Researcher: The target is an SRPBCC domain-containing protein from Flavobacteriales, or possibly one domain of it: MIGNPLIIEKQYNCTIEVLWNAISNPNAMKEWYFDVKGFELEVGNQFEFYAGEYLHECRIEDVFLYHKLVYTWTYPIYEGESEVTFLINPDKEFENYSQLKLIHDGIASFPQDDANFSRNSFEAGWEELLEISLREYVE

The starting binder is a nanobody: DVQLVESGGGVVQPGGSLRLSCVASGYTPGIVIIGWYRQAPGKEREKVAHITDDGIIYYADSAKGRFTISRDESKNTVYLQMNSLRPEDTAAYYCRADGGALGDPYWGQGTLVTVSS

Folding the sequences together gives this model.
């Protein structure tokens, strides 16, 4: 694959439990993320959602409760495959804060002649989801 | 809550020129493509031109050589300069912003362009 994984780190004024619920509960995800269909928090579970006009298909690859969620990230009518990892940790300096690390690996595998699949597109989209939508939901 | 507002439409004679403007307001960090579409009476909406956030430009065949898209980042505005207008350019012109594979597209309300004597 060409390019480094996209990495975004944010801290939130909430507990690890609140943050974990936001990223792993489909009812919470509907409020800040996407309306996921078929999501069950289990390795091997496949789920899907629309972001705008784009259908996403995902499969959960790893779960460590309150700490780590990993799933594949694909578009069925487009080439390529990527993987998204959420990592949650307590903030080292401020006890009332929690940290989230988003890692999106394999973006370069998508059609790079389409600006909708550019690294900048994914970075801007993740920034809006994490800095605006998730922050509003958990804080 | 992105809003797109078009302006600059009107009535012109064949061979004339118009400059359309699309002003984006609200929070727009996810916008990667802004472009112009048009819809003539009885026809499907079609792309005319777009510009990406890193400056790559596309023109439909019907627009090449006559239309120019440009962006003023300081004003969050995208322009479509339309020269050598023909009666078949008569349409409602719409601005569209694309938020990429993670985001929703946004449409403006449109501005009418009429090319007639």

With residues numbered sequentially along each chain, not by an antibody scheme, where does it sit?

Modeller: Every structure and binding effect here is computed, not measured in a laboratory. The target's site combines a helix spanning S121 to I132, strand residues including Y54, H56 and W73, and loop residues including G52, E53, Y75 and A115 to F117. The nanobody's CDR3 reaches between them, with CDR1 along the helix.

Researcher: The first round substitutes P105K in CDR3, where the proline grazes the target's G52 and E53. Is binding lost?

Modeller: Yes, predicted binding declines sharply, and the variant has no reliable placement. Lysine might seem suited to E53, but the proline may be holding the loop in shape. The starting design remains the incumbent, our best so far.

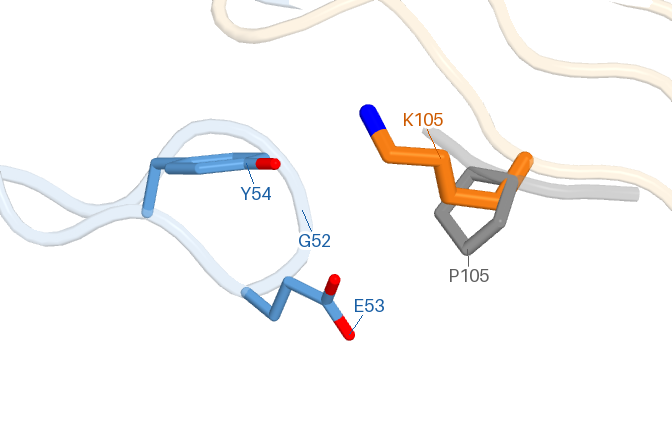
P105K beside target G52, E53 and Y54, with the old side chain gray, the new one orange and target residues blue. Only one of the repeated predictions is pictured each time, with dashes for its possible hydrogen bonds; the description keeps to bonds found in a majority of the models.

Researcher: The backbone of G100 in CDR3 hydrogen-bonds to the target's N116. What happens to binding if we go with G100D?

Modeller: It is predicted to get much weaker, with no dependable pose. The turn may need glycine's backbone freedom, or lack room for a charged side chain.

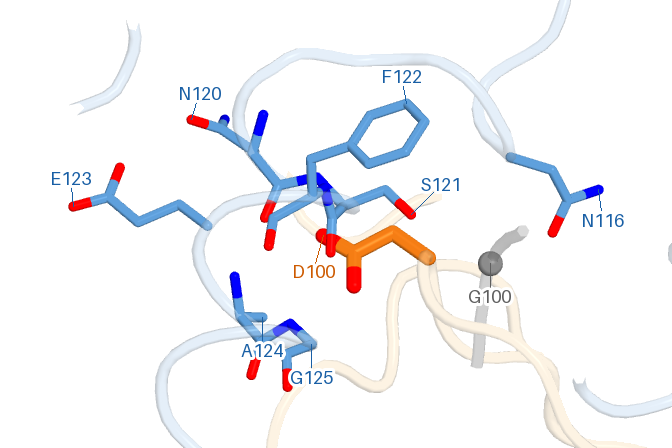
G100D laid onto the earlier design's pose, near target N116 and N120 to G125.

Researcher: L102 in CDR3 nestles against the target's W73, F122, G125 and W126. Is L102Y a gain-of-affinity substitution?

Modeller: No, it greatly reduces predicted affinity and leaves the pose uncertain. A rigid ring with a polar hydroxyl probably fits this greasy pocket poorly.

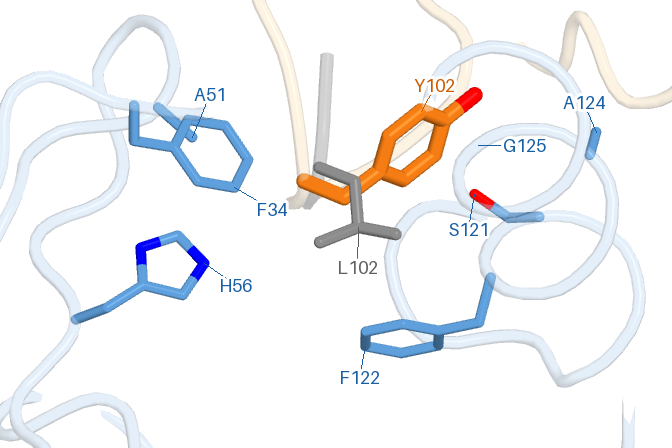
L102Y among target residues including F34, H56, F122 and G125.

Researcher: I33 in CDR1 rests on the target's A115. What's the binding outcome of I33N?

Modeller: No meaningful shift is predicted. The asparagine only brushes target N116. Binder V32 picks up A115, while T52 loses it and Y27 loses target I132. Isoleucine seems dispensable here, but the incumbent stands.

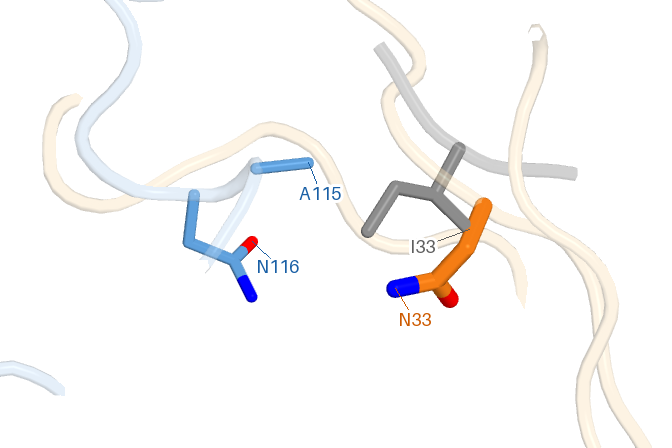
I33N beside target A115 and N116.

Researcher: D104 in CDR3 hydrogen-bonds to the backbone of the target's G52. Does D104N weaken binding?

Modeller: No, modelled binding looks unaffected. Asparagine keeps that bond, suggesting the charge is unnecessary, although the binder's T52 contact with A115 and G100 bond to N116 drop out. We keep aspartate.

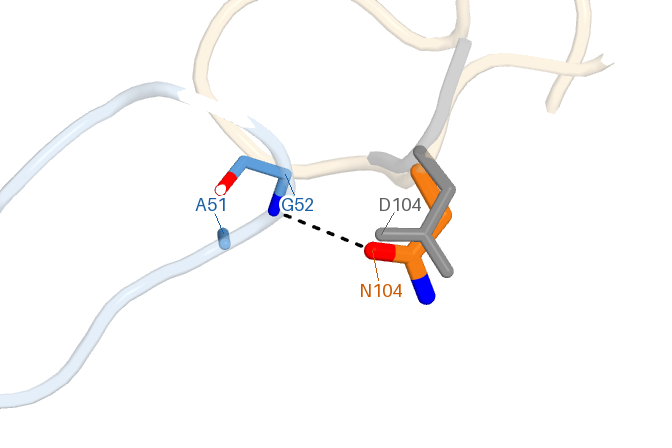
D104N beside target A51 and G52.

Researcher: R96 in CDR3 forms a salt bridge with the target's E53. Is binding lost with R96H?

Modeller: Yes, a steep decline is predicted, and no convincing pose emerges. Histidine is shorter and mostly neutral, so it probably cannot replace that charge pairing.

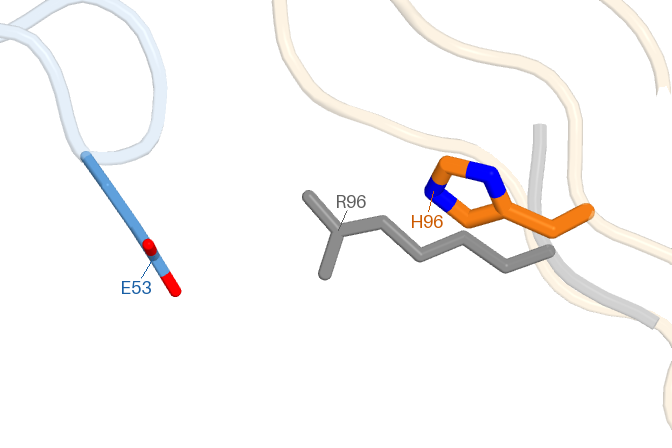
R96H near target E53.

Researcher: A101 in CDR3 lies against the target's Y54, Y75, F117 and F122, and its backbone hydrogen-bonds to H56 and N116. What happens with A101Y?

Modeller: Computed binding gets far weaker, with no trustworthy placement. Aromatic rings already surround the methyl group, so tyrosine likely has nowhere to go.

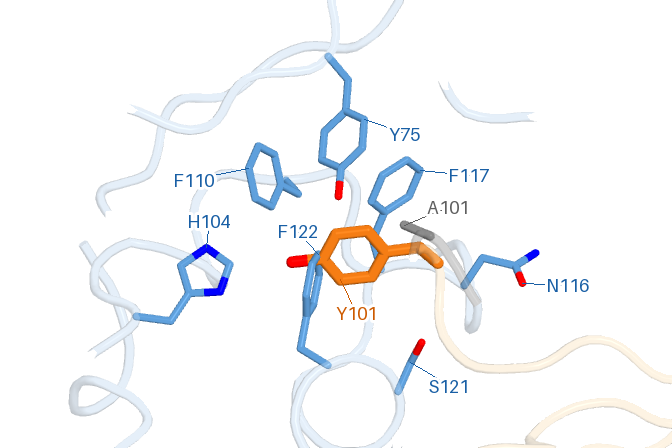
A101Y laid onto the earlier design's pose, among target residues including Y75, N116, F117 and F122.

Researcher: V32 in CDR1 leans on the target's S121. Does V32N gain affinity?

Modeller: No, predicted affinity falls a long way, and the pose is unresolved. Valine may provide a compact nonpolar support that a polar amide cannot.

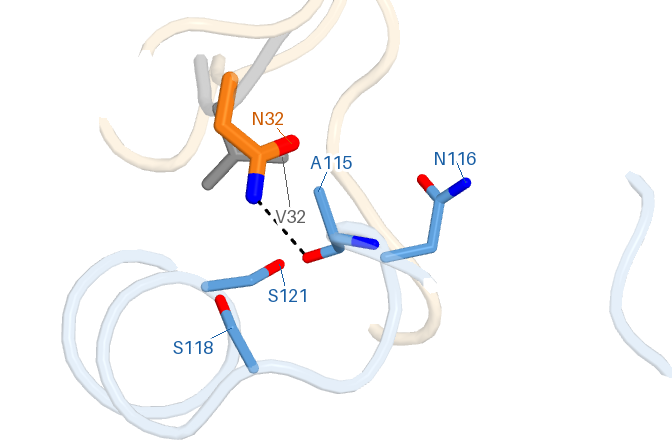
V32N near target A115, N116, S118 and S121.

Researcher: G30 in CDR1 just skims the target's A124. What's the outcome of G30D?

Modeller: A predicted reduction, plain though less severe, again without a reliable pose. Aspartate may be repelled by the target's nearby E127 and E128, or the loop may need glycine's flexibility.

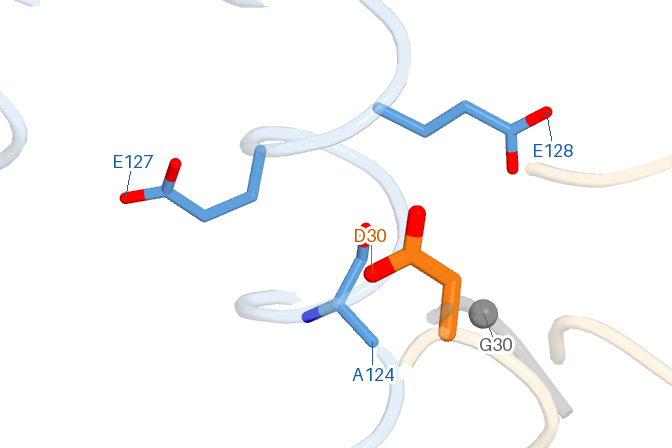
G30D near target A124, E127 and E128.

Researcher: Next door, P29 lightly touches the target's A124 and E128. Does P29R weaken binding?

Modeller: No, it is predicted to strengthen it greatly. Arginine forms a salt bridge with target E123 and lies against A124 and E127. Binder Y27 now contacts A124 and hydrogen-bonds to its backbone, while the backbone of binder D1 bonds to E128. A long, positive side chain plausibly suits this acidic helix face. P29R joins the incumbent.

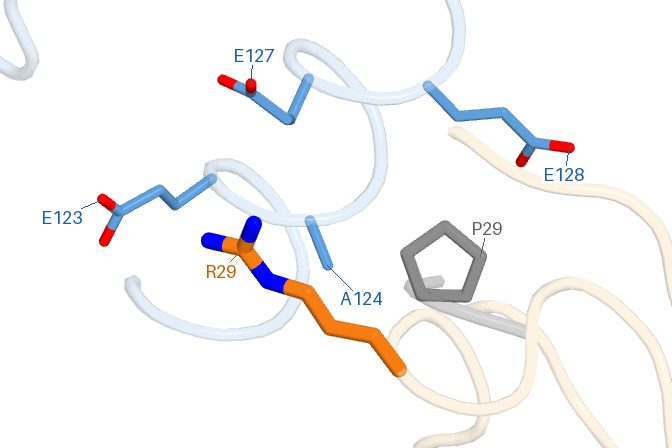
P29R beside target E123, A124, E127 and E128.

Researcher: In this incumbent, L102 touches the target's F34 and L129 as well as W73, F122, G125 and W126. Is binding lost with L102F?

Modeller: Yes, predicted binding declines. Phenylalanine keeps those neighbours and adds H56, while binder P105 loses contact with E53. Since both aromatics fare poorly, tyrosine's hydroxyl is unlikely to be the whole problem. The pocket seems to resist a bulky, rigid ring.

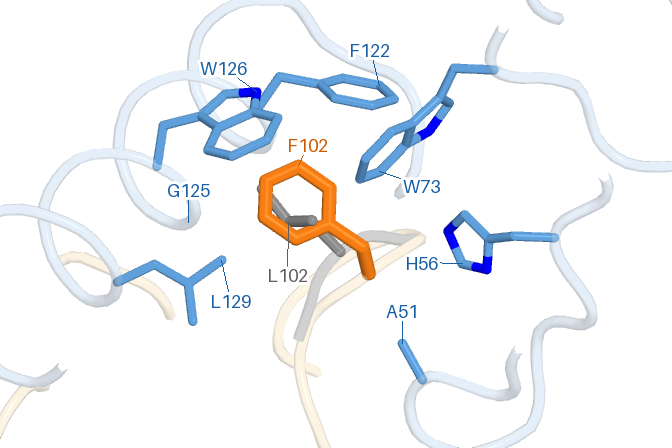
L102F among target residues including H56, W73, F122 and W126.

Researcher: T52 in the binder's CDR2 now makes only glancing contact with the target's A115. What happens if we go with T52Y?

Modeller: Binding is expected to get much weaker. Tyrosine also merely grazes A115, and binder R29 loses its contact with A124. These small changes do not explain so large a drop.

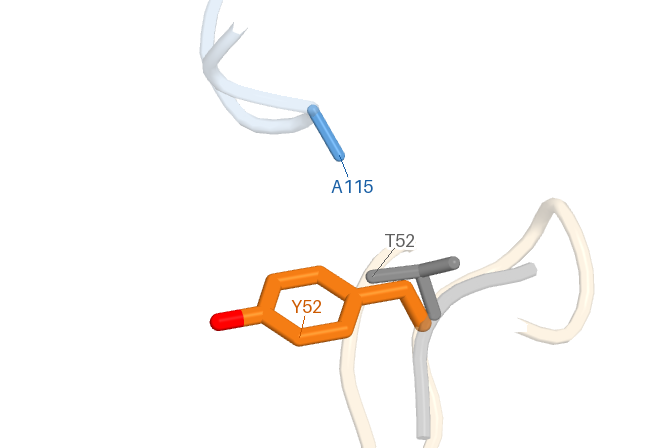
T52Y near target A115.

Researcher: A101 currently sits against the target's Y54, Y75 and F117, still bonded to H56 and N116. Is A101I a gain-of-affinity substitution?

Modeller: No, it sharply reduces computed affinity. Isoleucine adds nonpolar contact with N116 and F122, but a backbone bond to S121 replaces those to H56 and N116. Binder Y27 and R29 both lose A124. As with tyrosine, the likely problem is size, with the extra bulk shifting the binder.

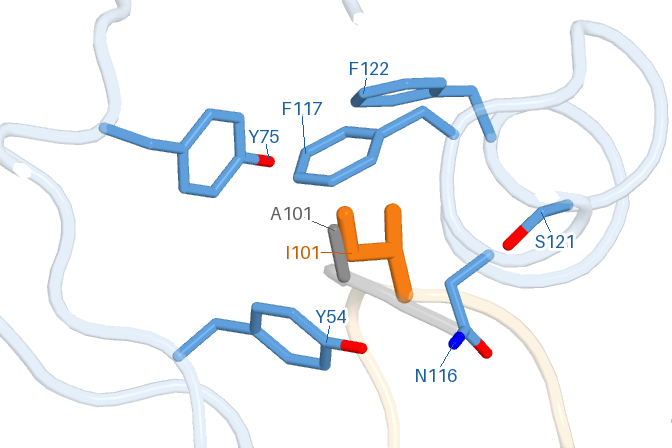
A101I among target Y54, Y75, N116, F117, S121 and F122.

Researcher: Y58 in CDR2 has no consistent contact with the target. What's the binding outcome of Y58D?

Modeller: No meaningful predicted shift. Aspartate stays clear of the target too, which probably explains the tolerance. The incumbent is unchanged.

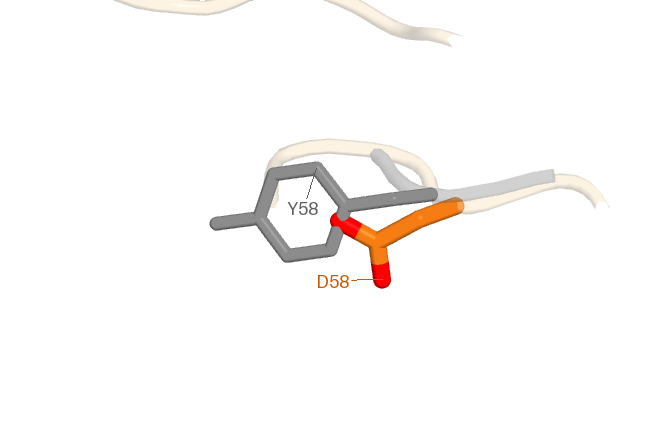
Y58D, with no target residue close enough to draw.

Researcher: Back to L102, in its pocket of target F34, W73, F122, G125, W126 and L129. Does L102M weaken binding?

Modeller: No, it plainly strengthens predicted binding. Methionine keeps W73, F122, G125 and W126 but gives up F34 and L129. Binder A101 gains a backbone hydrogen bond to Y75, while P105 loses E53. That loss also accompanies phenylalanine, so it cannot explain the difference between them. A slim, flexible chain may let the loop settle better than a branch or ring does. L102M is carried forward.

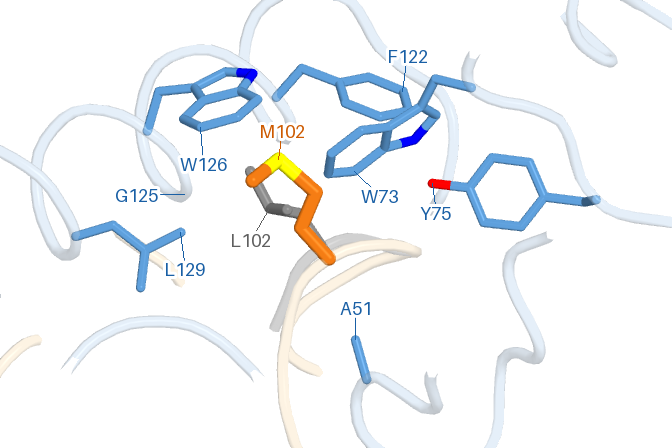
L102M among target residues including W73, Y75, F122 and W126.

Researcher: Y106 in CDR3 makes no lasting contact with the target. Is binding lost with Y106W?

Modeller: No, it's preserved in the prediction. Tryptophan finds no steady partner either, so the larger ring appears to add nothing, and tyrosine stays.

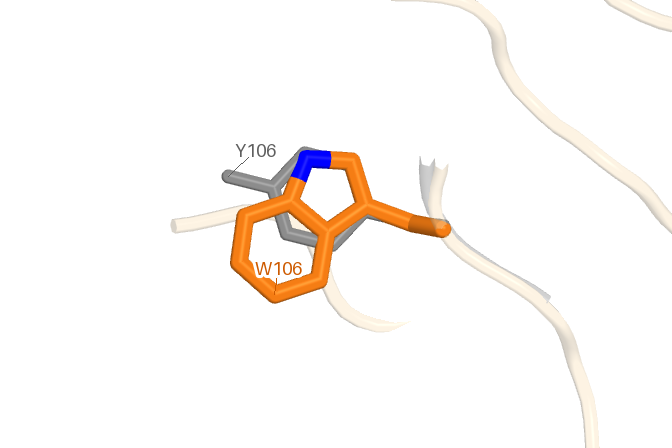
Y106W, with no target residue near enough to be shown.

Researcher: Which design comes out best?

Modeller: The one carrying P29R and L102M, with a confidently modelled interface and far better predicted binding than the start: DVQLVESGGGVVQPGGSLRLSCVASGYTRGIVIIGWYRQAPGKEREKVAHITDDGIIYYADSAKGRFTISRDESKNTVYLQMNSLRPEDTAAYYCRADGGAMGDPYWGQGTLVTVSS

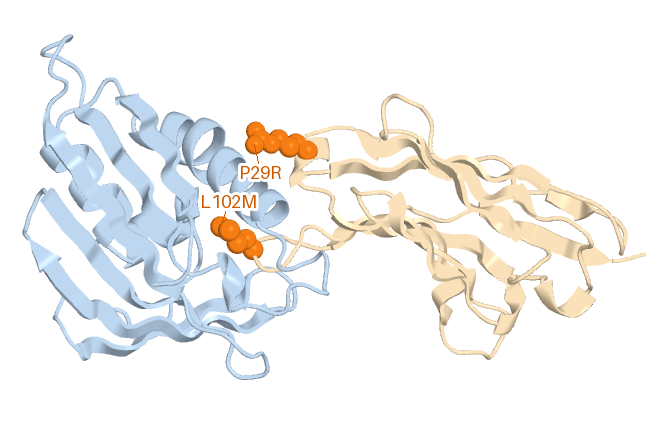
The final complex, with the target pale blue, the binder pale orange and the side chains changed from the start as orange spheres.

Researcher: So what does this target want from a binder?

Modeller: The predictions favor a closely fitted CDR3 tip. That means glycine at binder position 100, a small alanine at 101 whose backbone bonds to target H56, Y75 and N116, and a flexible nonpolar side chain at 102 against W73, F122, G125 and W126, where methionine beats leucine. They also favor arginines paired with target glutamates, R29 with E123 and R96 with E53. Binder Y27 lies along the helix, though its role is untested, and either aspartate or asparagine at 104 can bond to G52.

Binder positions 33, 58 and 106 tolerate the substitutions tried, and G30, V32, T52 and P105 look best retained. The predictions argue against bulk at 101, aromatic rings at 102 and aspartate at 30 or 100, beside the acidic helix. At this site, fit appears to matter more than touching additional residues.